The target is a HicB family toxin-antitoxin system antitoxin from Actinomycetes.

Target sequence: MSERRQVLLRVDPAVHDALTRWANDEFRSVNAHIELVLRRALAEAGRMPKQAAPLPKRGRPRSTDD

Starting antibody Fv, with heavy chain (HC) and light chain (LC) each numbered sequentially: VH: QVQLQESGPGLVKPSETLSLTCTVSGGSVSDSKYKWGWIRQPPGKGLEWIGSILSNGYTNYNPSLKSRVTISVDTSKNQFSLKMNSMTAADTAVYYCARLAPLESNDEDVLTEYFFDYWGQGTLVTVSS VL: QSALTQPPSVSGAPGQRVAISCTGSSADIEGGVAFHWYQQLPRTAPKLLIYGDDQRPSGVPDRFSGSQSGTSASLVITGLQPEDEADYFCQSDDLLRDLKVFGTGTKVTVL

Every structure here is computed, and every binding outcome is inferred from those models rather than measured.

The first variant, HC T112Y, leaves the predicted stability of the complex about the same. Neither the starting design nor this CDR-H3 variant docks convincingly, so there are no reliable contacts to compare.

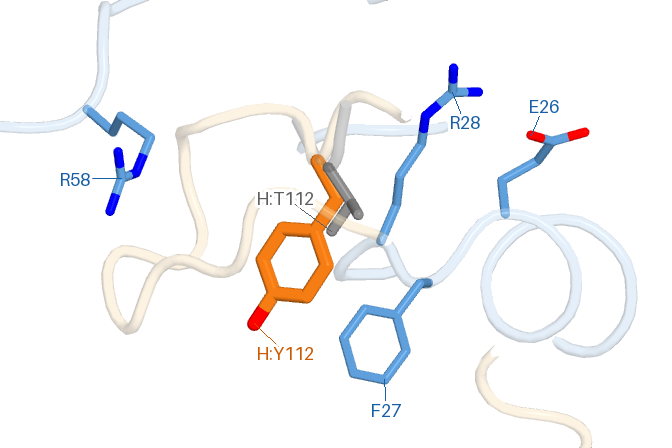
HC T112Y near target E26, F27, R28 and R58, with the old side chain gray, the new one orange and target residues blue. Only one of the repeated predictions is pictured each time, with dashes for its possible hydrogen bonds; the text goes by what most predictions agree on, which may be fewer bonds.

With HC K33T/Y58Q/L111I, predicted binding stays much as it was. The mutations remove a charge from CDR-H1, replace a ring in CDR-H2 and shift a branch point in CDR-H3, but the docking remains uncertain.

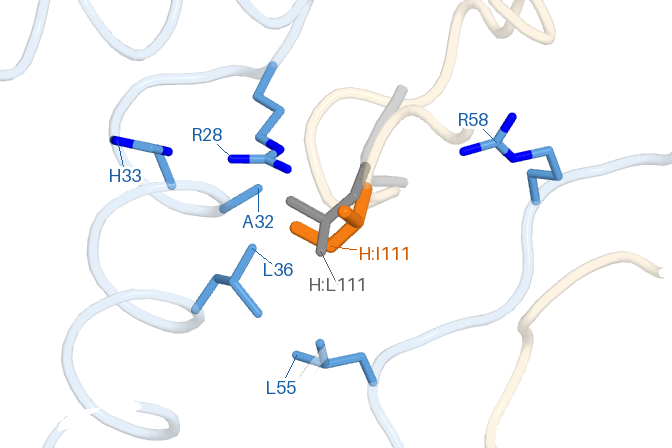
HC L111I with target R28, A32, H33, L36, L55 and R58.

HC L54V reduces modelled target engagement. Valine shortens a hydrophobic side chain in CDR-H2, but without a dependable pose the loss cannot be traced to a contact.

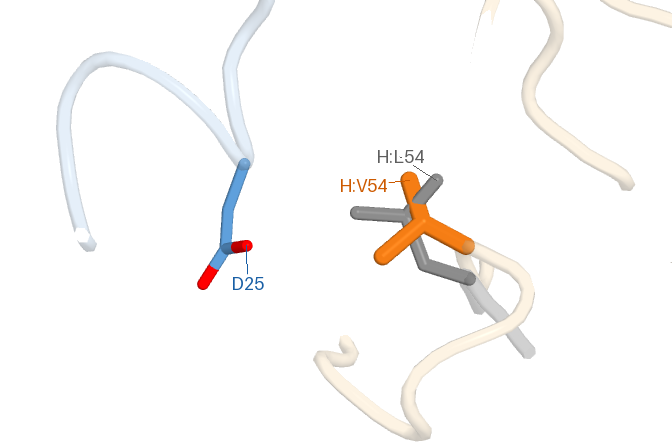
HC L54V with target D25.

The calculations find LC Q55F roughly neutral for complex formation. Swapping an amide for a ring in CDR-L2 does not settle the docking, and the starting design remains the running best.

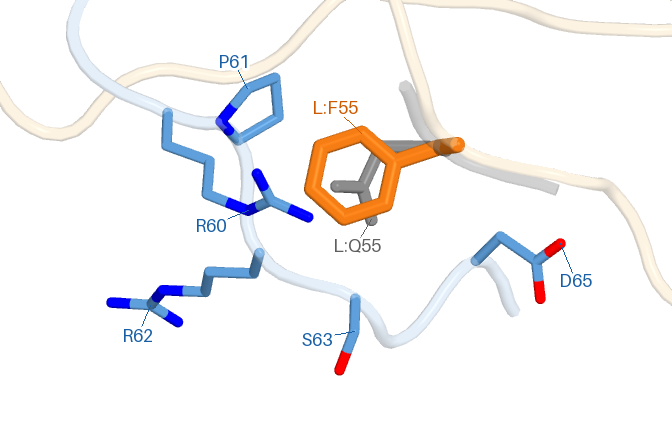
LC Q55F with target R60, P61, R62, S63 and D65.

LC G32Y improves predicted binding and becomes the running best. There is now a pose we can interpret, although the new CDR-L1 tyrosine only grazes target K57. So light a contact hardly explains the gain; replacing a flexible glycine may instead influence how the loop sits.

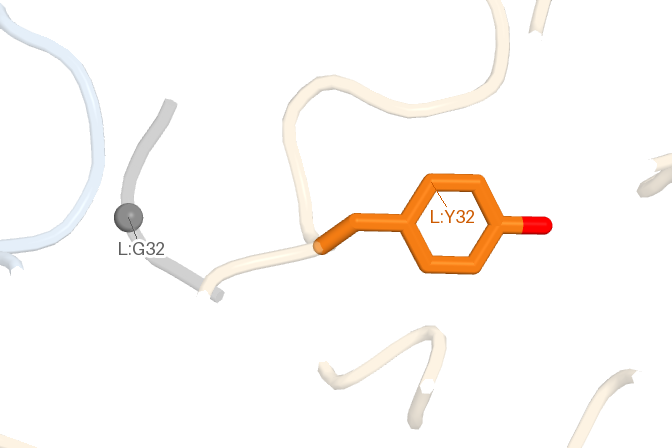
LC G32Y, with the old binder superposed on the new pose.

LC V33D leaves the modelled complex about as stable as the running best. The CDR-L1 valine packs against target L55 and K57, with a backbone hydrogen bond to K57. Aspartate keeps only the K57 packing and bonds to the backbone of target R58. Nearby, LC E30 gains a salt bridge to target R39 and LC Y32 a backbone bond to K57. Gains and losses seem to cancel, and valine stays.

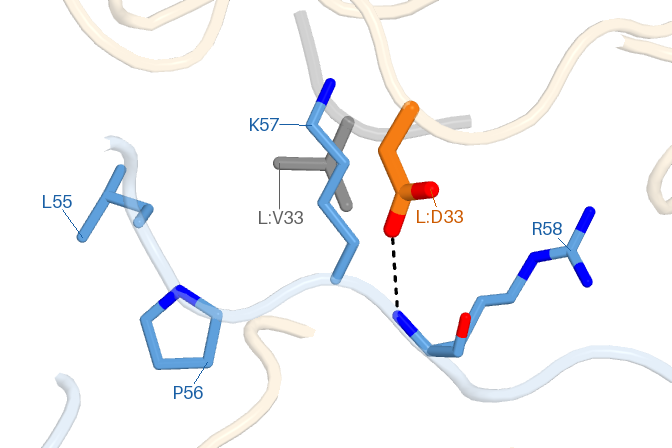
LC V33D with target L55, P56, K57 and R58.

HC Y114D preserves predicted binding without advancing it. The CDR-H3 tyrosine merely brushes target D25, E26 and F27, and aspartate makes no lasting contact, so little is given up. Target F27 gains packing from HC K35 and L54 while losing HC T112, and HC D109 picks up a hydrogen bond to target N31. The mutation is not kept.

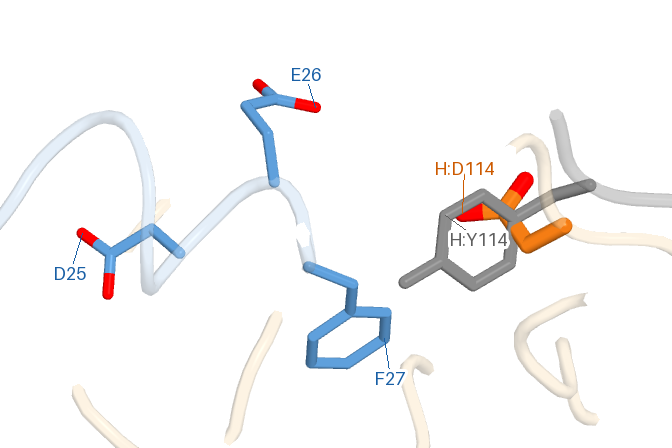
HC Y114D with target D25, E26 and F27.

With LC A34D, modelled engagement improves, and the mutation is carried forward. The CDR-L1 alanine has no persistent partner, whereas aspartate forms salt bridges with both target K57 and R58. LC D53 also gains a bridge to K57. The likely reason is charge complementarity: an idle position now presents a carboxylate to two adjacent basic residues.

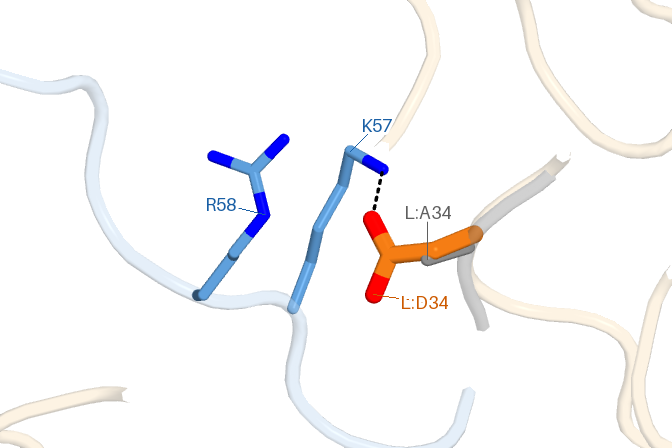
LC A34D with target K57 and R58.

The next variant combines HC Y114L with LC E30D/Y32G, and the calculations indicate that it favors complex formation, making it the running best. HC L114 packs on target F27, which tyrosine only skimmed. LC E30 had no stable contact, but the shorter D30 bridges to target R39, packs on P54 and L55, and hydrogen bonds to the L55 backbone. LC Y32, by now without a steady partner, reverts to a glycine lying lightly along target P54 to K57.

Elsewhere, HC K35 and L54 close onto target F27 and HC K35 bonds to the backbone of target D25, while LC V33 and L95 lose their packing on target K57 and L55, respectively. Better burial of F27 and a better placed carboxylate are both plausible causes, but no mutation can be credited alone.

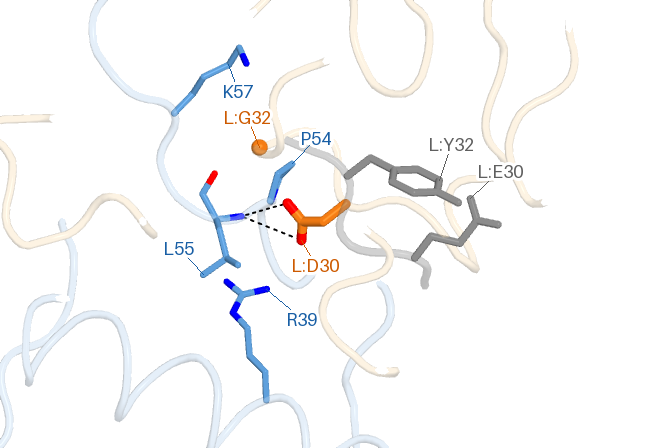
LC E30D and Y32G with target R39, P54, L55 and K57, the old binder superposed on the new pose.

HC N56K has little effect on predicted binding and is not retained. In CDR-H2, a hydrogen bond to target D25 becomes a salt bridge, and LC L96 gains packing on target A43. The charge pair may earn little once the cost of desolvating and ordering a lysine is paid.

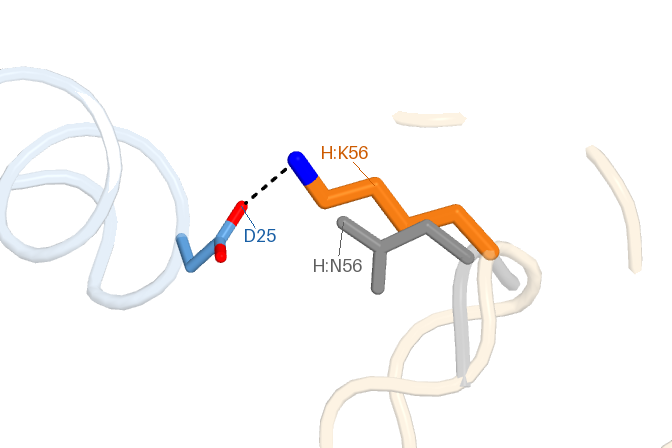
HC N56K with target D25.

HC N56L with LC G31Q/D54F destabilizes the modelled complex and is set aside. Leucine cannot keep the hydrogen bond to target D25. LC Q31 grazes target P54 and L55 where glycine grazed P54 and K57, and LC F54 loses the aspartate's faint contact with target R58. Two polar residues near charged partners turn hydrophobic without finding new packing, which may be the cost, though the three effects cannot be separated.

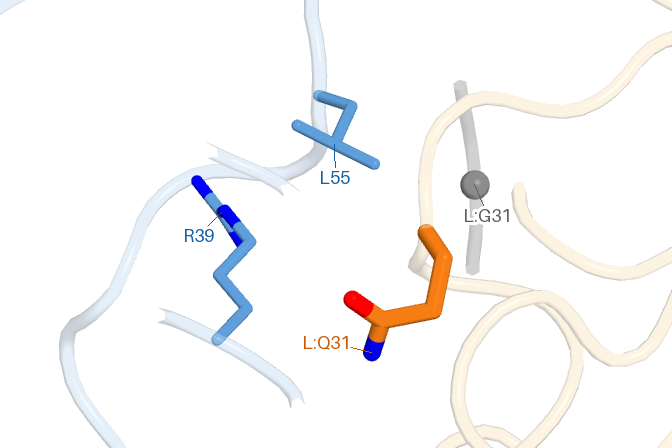
LC G31Q with target R39 and L55, the old binder superposed on the new pose.

Predicted binding holds about level with HC E108K, and the running best stands. This CDR-H3 residue loses its packing on target S29 but keeps its backbone hydrogen bond there. An interaction made through the main chain would explain why reversing the charge matters so little.

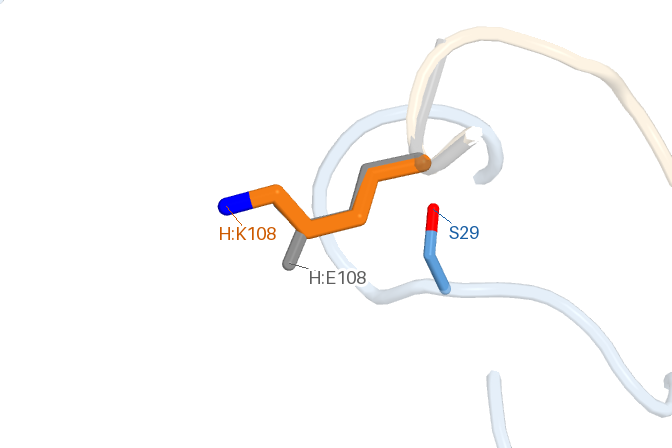
HC E108K with target S29.

HC L111P gives modelled engagement comparable to the running best. The CDR-H3 leucine packs among target R28, A32, L36 and L55, while proline reaches only L55. LC L95, however, now packs on target L36 and L55, which may compensate by covering the same hydrophobic patch. Leucine stays.

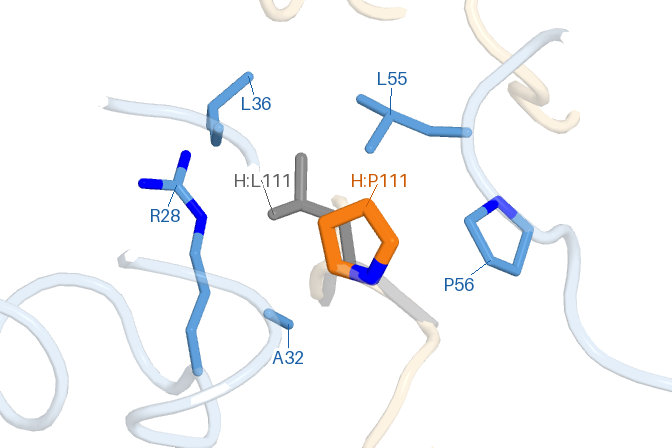
HC L111P with target R28, A32, L36, L55 and P56.

For HC T112A with LC G32D/D98I, the calculations disfavor complex formation, and none of the three is kept. HC A112 still packs on target F27 but lacks the hydroxyl to bond to its backbone. In CDR-L3, I98 retains packing on target R40 and removes a like-charge approach to E26, but forfeits the R40 salt bridge. LC D32 packs on target P54 and K57, while LC D30 loses its hold on target L55. Target L36 trades HC L111 for LC L95. The lost polar interactions probably outweigh the gains, but no single mutation can be blamed.

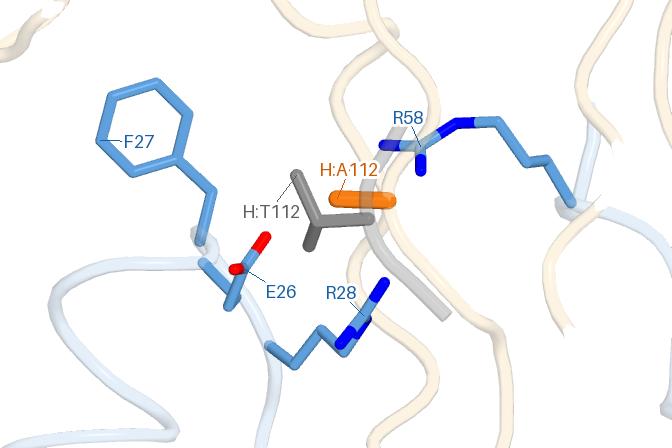
HC T112A with target E26, F27, R28 and R58.

LC G31V makes little difference to predicted binding. The CDR-L1 glycine just skims target P54 and K57, and valine packs properly on P54. That small hydrophobic contact apparently adds too little, so glycine remains.

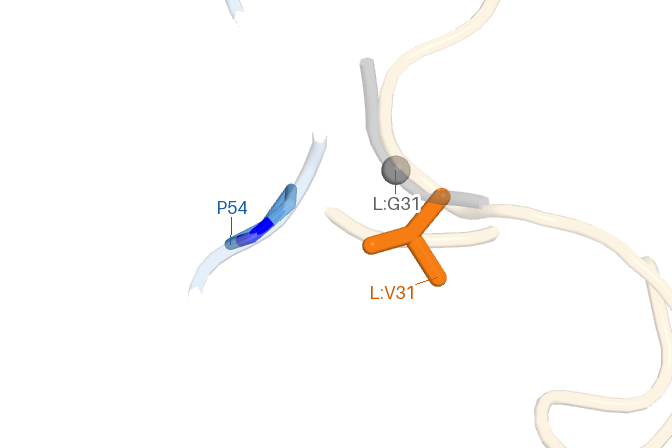
LC G31V with target P54.

HC N56T leaves the computed stability of the complex essentially unchanged and is not adopted. The hydrogen bond to target D25 disappears, while LC L96 again gains target A43. Together with the lysine result, this suggests the bond is dispensable, and that its loss alone is unlikely to explain the earlier decline in the variant containing HC N56L.

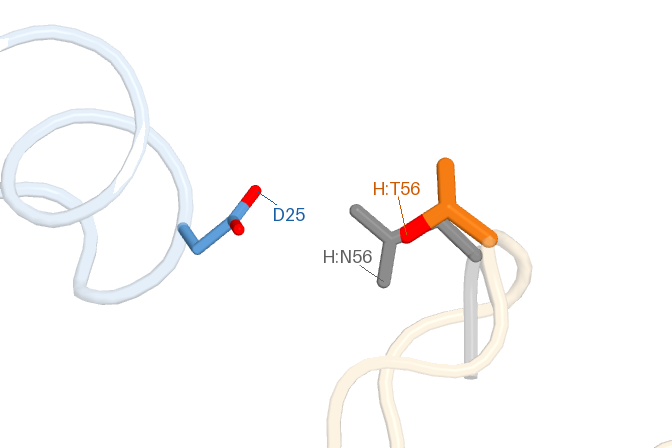
HC N56T with target D25.

LC V33Q also preserves predicted binding and is not taken up. Glutamine keeps the backbone hydrogen bond to target K57, and LC L96 gains packing on target M48. LC D30 loses both its bridge to target R39 and its contacts with L55. The contacts do not readily explain the level result, which cautions against treating LC D30 as essential.

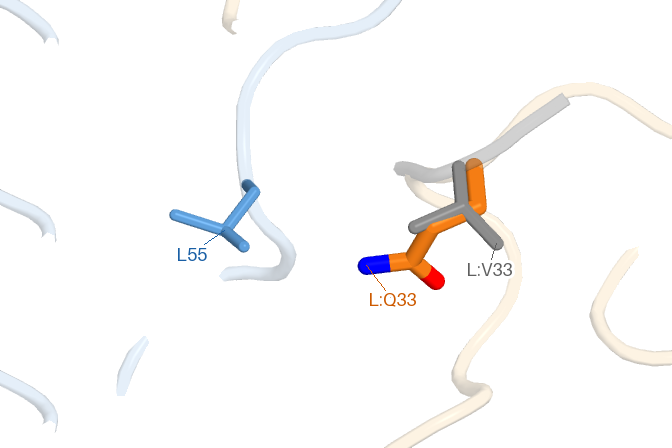
LC V33Q with target L55.

The overall best is therefore the ninth variant, which differs from the start by HC Y114L and LC E30D/A34D, with LC 32 back to glycine. It is predicted to bind far better than the starting design, with moderate confidence in the interface.

Final sequence: VH: QVQLQESGPGLVKPSETLSLTCTVSGGSVSDSKYKWGWIRQPPGKGLEWIGSILSNGYTNYNPSLKSRVTISVDTSKNQFSLKMNSMTAADTAVYYCARLAPLESNDEDVLTELFFDYWGQGTLVTVSS VL: QSALTQPPSVSGAPGQRVAISCTGSSADIDGGVDFHWYQQLPRTAPKLLIYGDDQRPSGVPDRFSGSQSGTSASLVITGLQPEDEADYFCQSDDLLRDLKVFGTGTKVTVL

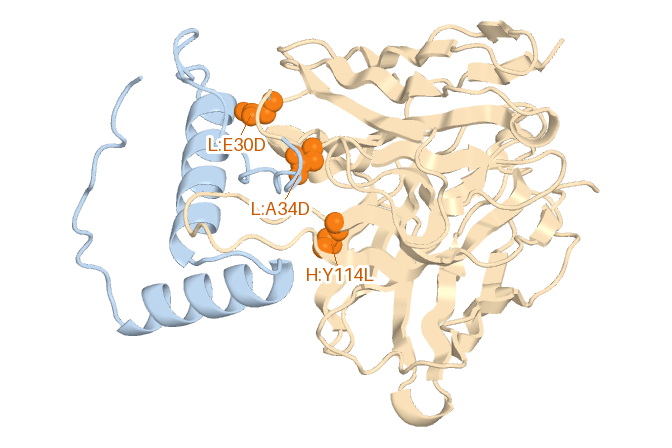
The final complex, with the target pale blue, the binder pale orange and side chains that differ from the start as orange spheres.

For this target, the predictions favor an acidic light chain surface beside a hydrophobic heavy chain grip. The clearest single gain with a chemical explanation is aspartate at LC 34, which meets target K57 and R58, supported by LC D53. LC D30 and D98 extend the pattern to target R39 and R40. On the heavy chain, L54, P102, T112, L114 and the stem of K35 pack around target F27, while V110 lies along target P56 to R58 and L111 covers the patch around target L36 and L55. HC K35, Y58 and N60 offer polar partners to target E26, and HC D109 pairs with target R4, although the individual value of most of these contacts is untested.

The models tolerate the single substitutions tried at HC 56, 108 and 111 and at LC 31 and 33, but reward none of them. They argue against shortening HC L54 to valine and, less directly since those mutations came in groups, against trading polar groups such as HC T112, LC D54 and LC D98 for nonpolar ones. Acid is not favored indiscriminately either: it pays best where it can reach a basic partner.